Biochemist: The target is a DUF6950 domain-containing protein from Hyphomicrobiales.

Target sequence: MRETDALDDYLSEERNHPFEWSSRRNGDCQLFLAGWVERIGWPGAGLPWRNRYSNENEARILLGERGGAVSAWCDLLGPPRMGSAARRGDVGQMAVDGWHLGMICTGTMWVIRAGEGGIRFVRPRTEIIVWDVGFS

Starting nanobody, numbered sequentially along the chain: EVQLVESGGGQVETGGSLRLSCQASGSVSLIKAYAWFRQRPGKEREFVATINLIRGVPTYGSSVKGRFTISRDNAKSTVYLQMNSLKPEDTAVYYCYALWGDNESWGQGTQVTVSS

In silico complex, binder last:
Amino acid sequence: MRETDALDDYLSEERNHPFEWSSRRNGDCQLFLAGWVERIGWPGAGLPWRNRYSNENEARILLGERGGAVSAWCDLLGPPRMGSAARRGDVGQMAVDGWHLGMICTGTMWVIRAGEGGIRFVRPRTEIIVWDVGFS
Amino acid sequence: EVQLVESGGGQVETGGSLRLSCQASGSVSLIKAYAWFRQRPGKEREFVATINLIRGVPTYGSSVKGRFTISRDNAKSTVYLQMNSLKPEDTAVYYCYALWGDNESWGQGTQVTVSS
Repeated sequence: MRETDALDDYLSEERNHPFEWSSRRNGDCQLFLAGWVERIGWPGAGLPWRNRYSNENEARILLGERGGAVSAWCDLLGPPRMGSAARRGDVGQMAVDGWHLGMICTGTMWVIRAGEGGIRFVRPRTEIIVWDVGFS
Repeated sequence: EVQLVESGGGQVETGGSLRLSCQASGSVSLIKAYAWFRQRPGKEREFVATINLIRGVPTYGSSVKGRFTISRDNAKSTVYLQMNSLKPEDTAVYYCYALWGDNESWGQGTQVTVSS
């Protein structure tokens, strides 16, 4: 049995939180990732985004102005990881229906902010663009 | 408590440069990140730049990337914003921001005016 780590603590805190666009409580799928990286060495990662939108259409416009979610995360974290398997704590983006779904690697699965609130563990079948956040 | 005081604002011609400073006082050892925001006339306050003190990696708003540089001097508890290639659109009140513990602090703002 592995000792509890910062990701376990973060997920425990986020499990009961509702989905909210542009929430200070990491309520949408991109701010869910921002909250995680803020905890482990990127304080302020969410500052460009928080309180800038209140619904899906506004979020799409804001992300489009920055070239999309992948471009926004590259601006923060630098280039994505190449040729390596994702590790626990890495953040990812997966293309879904003209959108990107933000996710955090748990080591064996990925976790997302669920649209109904809380978190959901998934095993994606599509390629995920991954960034190293220095956790593992 | 963290208090922030900005300085270095003023008037400059298009293409010119200014350096803003923001000095923090109080519980400065708790500060995790500094940022700059600005409010242009008739607009809402917008993000300009941030630097986290753990990794030292800055992030910039799209309209200032390549022209502005955020930096800090931890010994003086001071954050700077070097603004180059200034445009009339950069005219705004610039606010210093600090994230400390679970709290945030804002400065009172300093005016930057870029003339044609």

All structures and effects on binding here are computed, and none has been tested experimentally.

What happens with I54Y in the binder's CDR2 together with L99E in CDR3?

Structural biologist: The pair is predicted to destabilize the complex. In the parent, binder I54 lies against target G41 and P43, and binder L99 also meets P43. The mutant has no reliable placement, so its contacts are unknown. A charged glutamate may suit the nonpolar proline ring poorly, but either edit could be responsible.

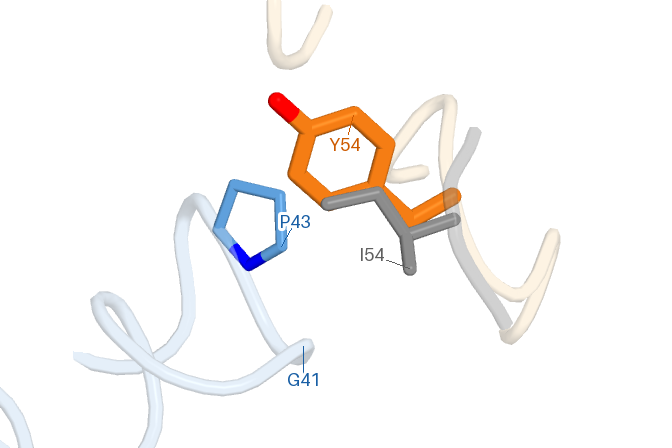
I54Y near target G41 and P43, with the old side chain gray, the new one orange and target residues blue. Each close-up shows one of several predicted models, with close polar atoms joined by dashes; some don't hold up in repeat predictions, and the text doesn't count them.

Biochemist: And I54Y alone?

Structural biologist: It also underperforms in silico, with an uncertain pose, so the tyrosine is detrimental even without L99E. Its large ring may not fit where isoleucine rests against target G41 and P43.

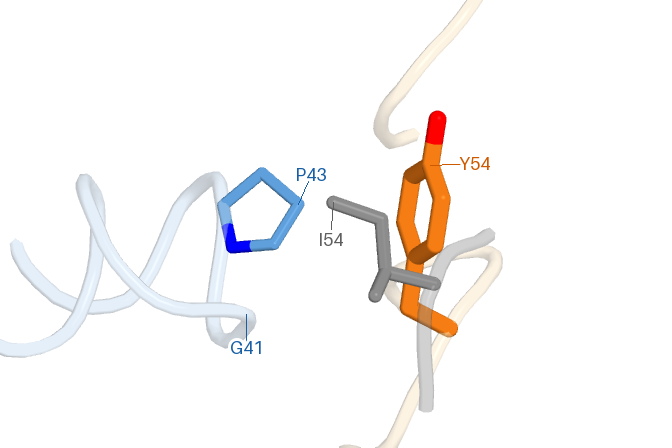
I54Y with target G41 and P43.

Biochemist: How about R55Q in CDR2 with L99P?

Structural biologist: The calculation disfavors them. Binder R55 hydrogen-bonds to the backbone of target G41 and V133 and leans on W42. Glutamine may be too short to do the same, while proline could distort CDR3 where it meets target P43. Without a dependable pose, both remain guesses.

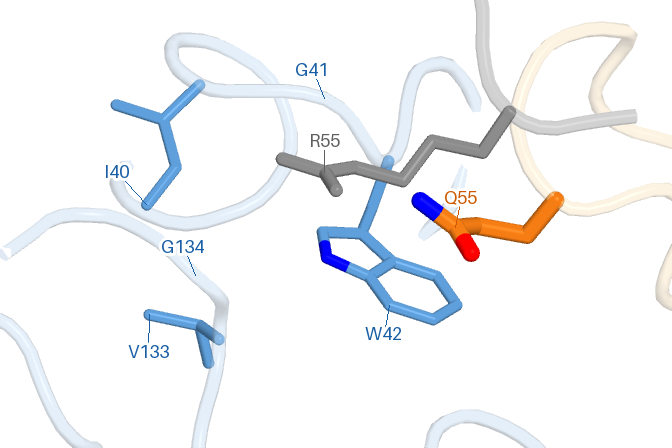
R55Q with target G41, W42 and V133.

Biochemist: What about A33L in CDR1 with R55L?

Structural biologist: The modelled interface deteriorates, and the binder's position becomes unclear. Binder A33 sits against target P43, where leucine might be crowded. At binder position 55, leucine cannot supply arginine's side-chain hydrogen bonds. The two effects cannot be separated here.

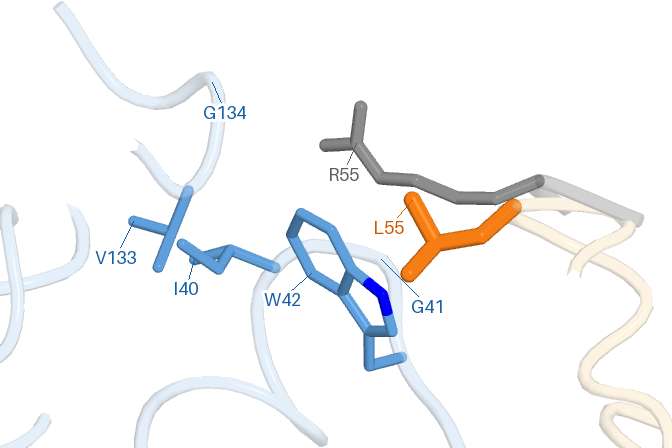
R55L laid onto the parent's pose, with target G41, W42 and V133.

Biochemist: Suppose we combine A33V with T50N in CDR2.

Structural biologist: The prediction is essentially unchanged, and the parent stays. Binder V33 keeps the contact with target P43. Binder T50 only grazes target G44 and L47, whereas N50 hydrogen-bonds to the G44 backbone. However, binder N52 loses its contact with target W42, and binder L99 loses P43, so gains and losses may cancel.

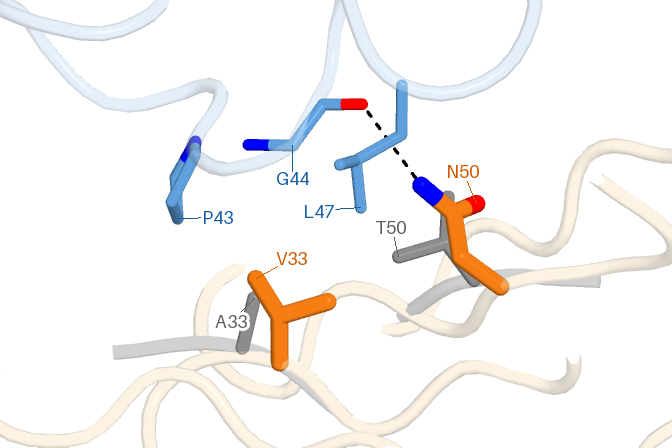
A33V and T50N with target P43, G44 and L47.

Biochemist: What do R55T and V57I do in CDR2?

Structural biologist: Together they are predicted to destabilize the complex. Binder V57 only brushes target L76, and the mutant's pose is too uncertain to tell whether isoleucine gets closer. Threonine probably cannot reach the target backbone as arginine does, though it is not tested alone.

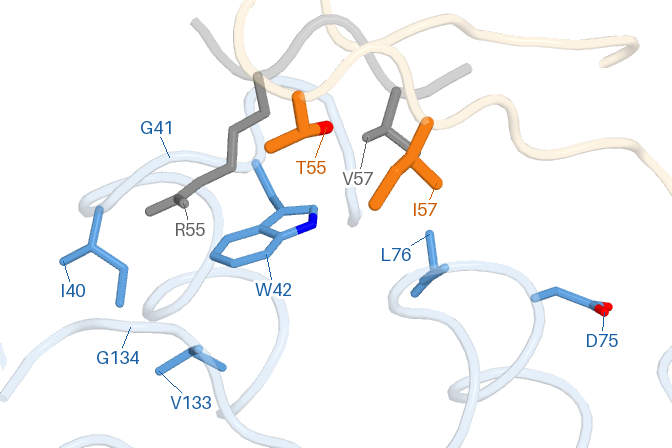
R55T and V57I with target G41, W42, L76 and V133.

Biochemist: How does CDR3 take L99F with E104I?

Structural biologist: That mutant underperforms in silico and has no trustworthy pose. Phenylalanine may be too bulky for binder L99's place against target P43. Isoleucine also removes the negative charge of binder E104 near target R24, although that contact is marginal.

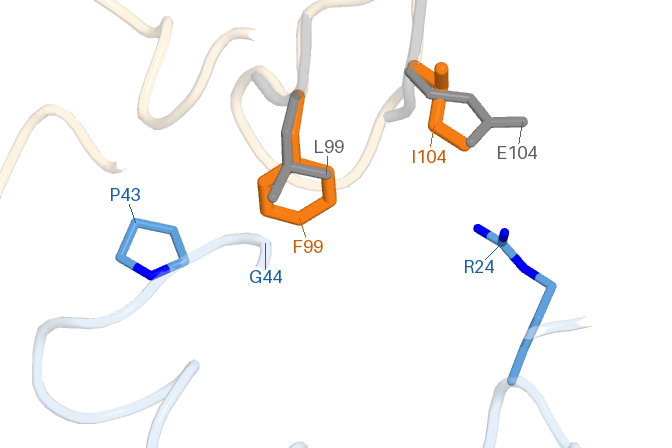
L99F and E104I laid onto the parent's pose, with target R24, P43 and G44.

Biochemist: And K32Y in CDR1 with I54M?

Structural biologist: This combination is disfavored by the calculation. Binder K32 and I54 both touch target P43, and I54 also meets G41. Changing their shapes may spoil the fit around the proline, but the mutant cannot be placed well enough to say.

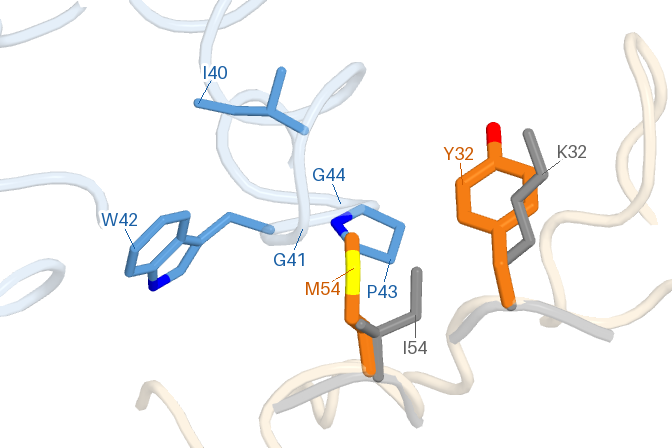
K32Y and I54M laid onto the parent's pose, with target G41, W42 and P43.

Biochemist: What comes of R55Y with T59I, both in CDR2?

Structural biologist: The modelled interface deteriorates, leaving no clear binding arrangement. Tyrosine could in principle stack on target W42, but is unlikely to reproduce arginine's hydrogen bonds. Binder T59 only skims target L76, and isoleucine's own effect there is unresolved.

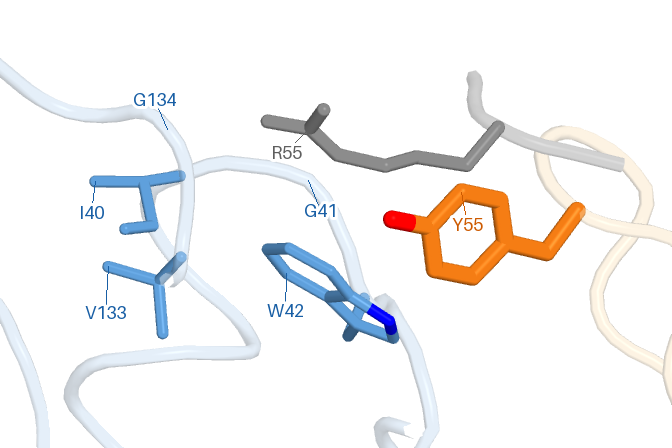
R55Y with target G41, W42 and V133.

Biochemist: What about T50L by itself?

Structural biologist: It is predicted to stabilize the complex, and this mutant becomes the parent. Where threonine hardly reaches target G44 and L47, leucine rests against G44. Glycine leaves its backbone exposed, so a longer nonpolar side chain plausibly fills the space above it. Binder S62, in the framework, also gains a contact with target E65.

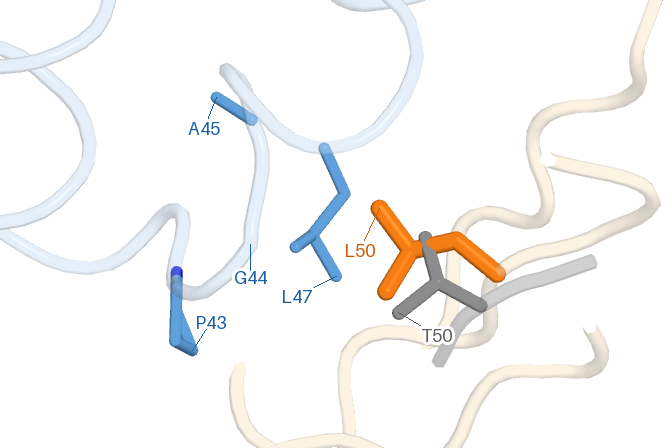
T50L with target P43, G44, A45 and L47.

Biochemist: On that parent, what does E104Y do?

Structural biologist: It underperforms badly in silico, and the pose becomes unreliable. Binder E104 has no persistent target contact in this parent, so the contacts do not explain the drop.

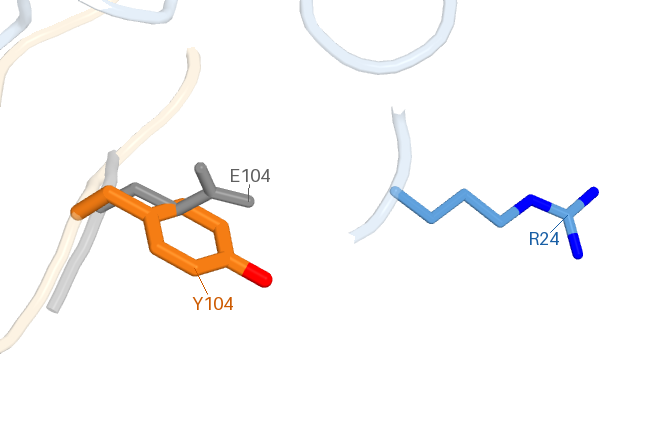
E104Y with target R24.

Biochemist: How do N52M in CDR2 and L99I fare?

Structural biologist: The modelled interface improves, and both are carried forward. Binder N52 hydrogen-bonds to the target G41 backbone and touches P43. Methionine gives up that bond but lies against target W42, P43 and L76, a nonpolar patch that should suit its flexible side chain. Binder I99 keeps leucine's contact with P43. Meanwhile, binder I54 loses G41 and P43, and binder S62 loses E65. The broader nonpolar contact may outweigh these losses, but neither edit is isolated.

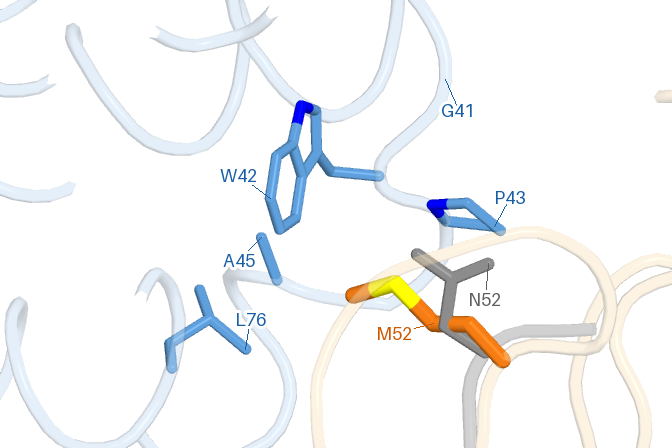
N52M with target G41, W42, P43 and L76.

Biochemist: What if R55L is now made alone?

Structural biologist: The calculation strongly disfavors it. In this parent, binder R55 rests on target W42 and hydrogen-bonds to the V133 backbone. Leucine cannot make that bond, and no convincing pose emerges, suggesting that nonpolar contact alone is insufficient here.

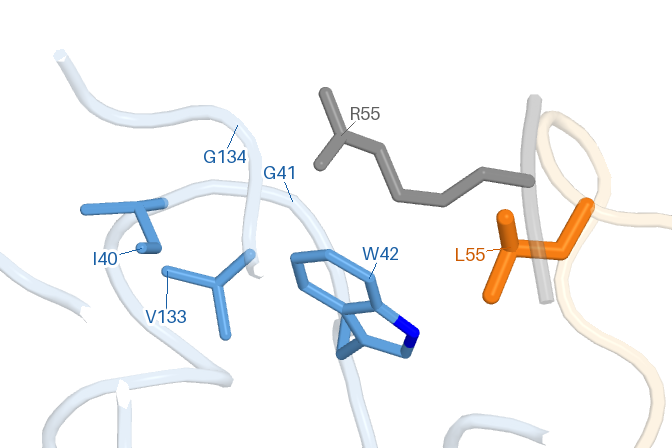
R55L with target G41, W42 and V133.

Biochemist: And R55P?

Structural biologist: It is predicted to destabilize the complex greatly, again without a settled pose. Proline lacks the reach and hydrogen-bond donors that binder R55 brings to target W42 and V133, and it may also bend CDR2.

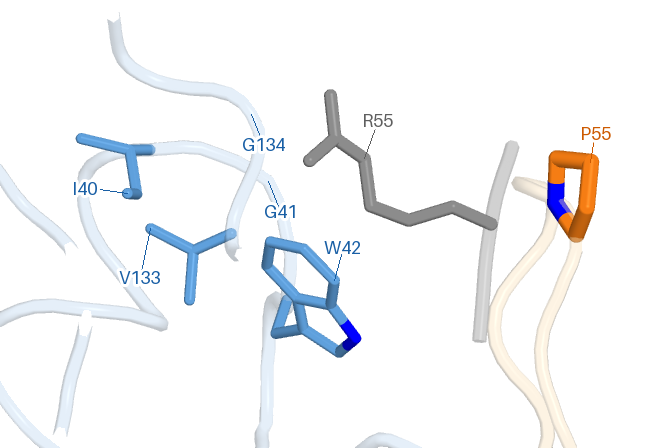
R55P with target G41, W42 and V133.

Biochemist: What does A33D do?

Structural biologist: The modelled interface deteriorates sharply, and the binder's placement is doubtful. Alanine's methyl group meets target P43, so aspartate would probably bury a charge against a nonpolar ring. That fits with uncharged valine keeping the contact earlier.

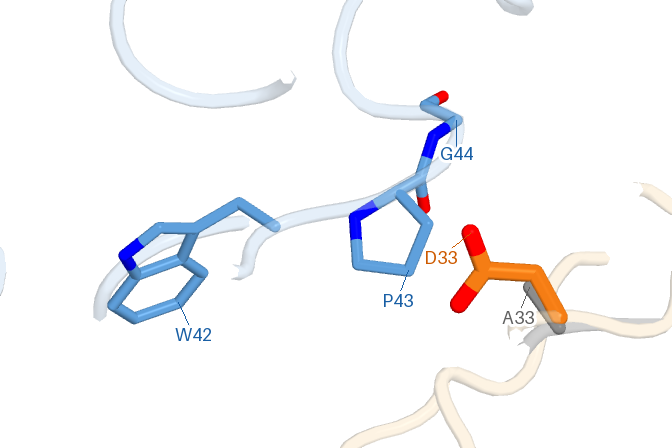
A33D laid onto the parent's pose, with target W42, P43 and G44.

Biochemist: How about P58K with T59V in CDR2?

Structural biologist: This mutant outperforms the parent in silico and replaces it. Binder T59 has only glancing contact with target R66, D75 and L76, while valine settles against L76. Swapping a hydroxyl for a methyl plausibly suits that leucine. Binder position 58 has no lasting contact before or after, but losing proline could alter the loop, so the credit belongs to the pair. Binder R55 loses its hydrogen bond to target V133, though it has one to G41.

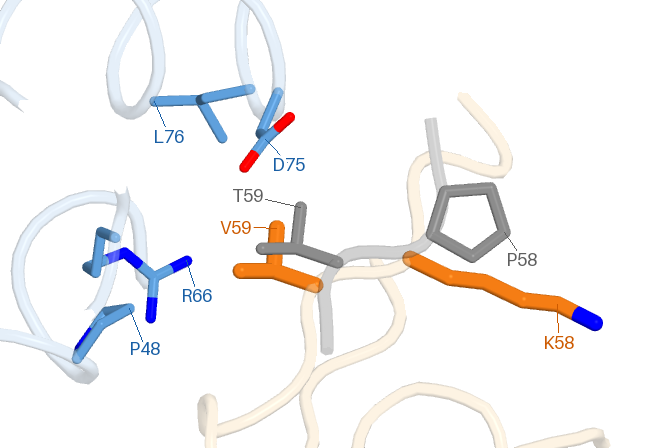
P58K and T59V with target R66, D75 and L76.

Biochemist: From there, what about R55A with I99V?

Structural biologist: The pair is heavily disfavored by the calculation, with no credible pose. Binder R55 now touches target G41 and W42 and hydrogen-bonds to the G41 backbone, while binder I99 meets P43. Both edits shorten side chains and may leave gaps.

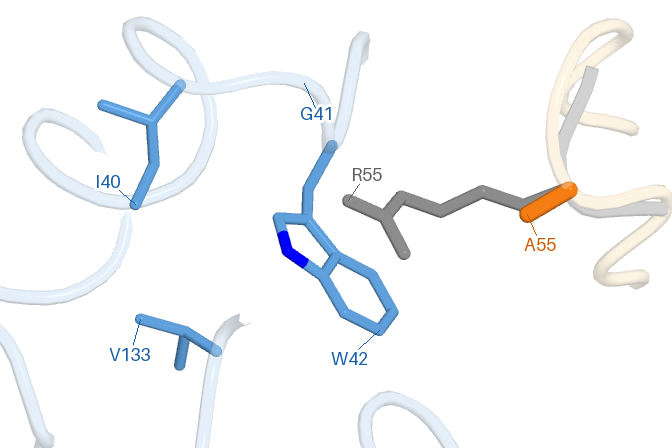
R55A laid onto the parent's pose, with target G41, W42 and V133.

Biochemist: And R55F with Y97V in CDR3?

Structural biologist: A large destabilization is predicted, and the pose is unresolved. Phenylalanine cannot donate arginine's hydrogen bond to target G41, and valine may fall short of target L47, which binder Y97 touches. Either could contribute.

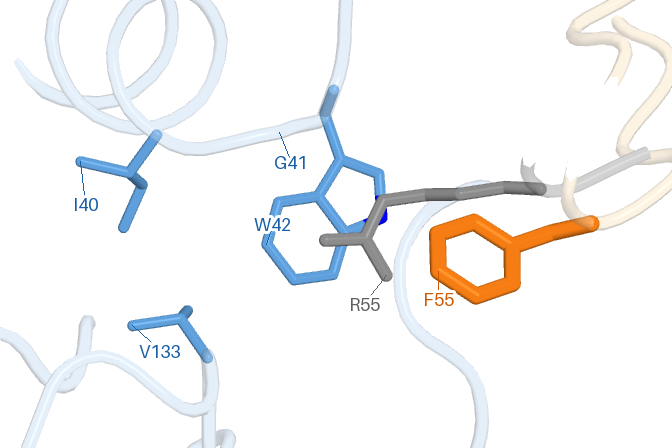
R55F with target G41, W42 and V133.

Biochemist: Which design comes out best overall?

Structural biologist: The one carrying T50L, N52M, P58K, T59V and L99I. It far outperforms the start in silico, although its predicted interface is only moderately confident.

Final sequence: EVQLVESGGGQVETGGSLRLSCQASGSVSLIKAYAWFRQRPGKEREFVALIMLIRGVKVYGSSVKGRFTISRDNAKSTVYLQMNSLKPEDTAVYYCYAIWGDNESWGQGTQVTVSS

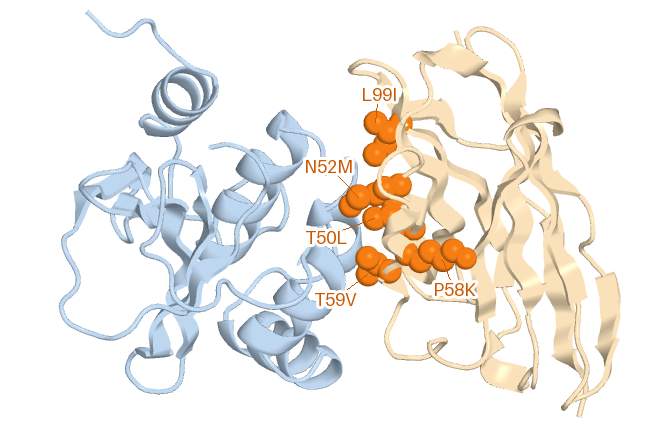
The final complex, with the target pale blue, the binder pale orange and side chains that differ from the start as orange spheres.

Biochemist: So what does this target want from a binder?

Structural biologist: The predictions favor close, largely nonpolar contact with the target loop from G41 to G44. Binder K32, A33, M52 and I99 surround P43, with M52 also meeting W42 and L50 covering G44. Position 33 appears to suit a small uncharged side chain, and positions 50, 52 and 99 medium-sized nonpolar ones. Among the retained edits, only T50L is shown to help alone.

The calculations also favor arginine at binder position 55, lying against target W42 and hydrogen-bonding to nearby backbone. Every mutant replacing it fares worse, including the single edits to leucine and proline.

Around that core, aromatic binder residues F37, F47 and Y97 cover target L47, with F47 also touching P48, and the binder's valines at 57 and 59 meet target L76. In the framework, binder K65 forms a salt bridge with target D75, Y60 makes a backbone hydrogen bond to target R66, and S62 touches target E65, though these positions are never varied.

The predictions argue against replacing binder R55, putting aspartate at 33, or putting tyrosine at 54 or 104. Glutamate, proline, phenylalanine and valine at 99 also appear in disfavored mutants, but only alongside other edits, so that warning is weaker.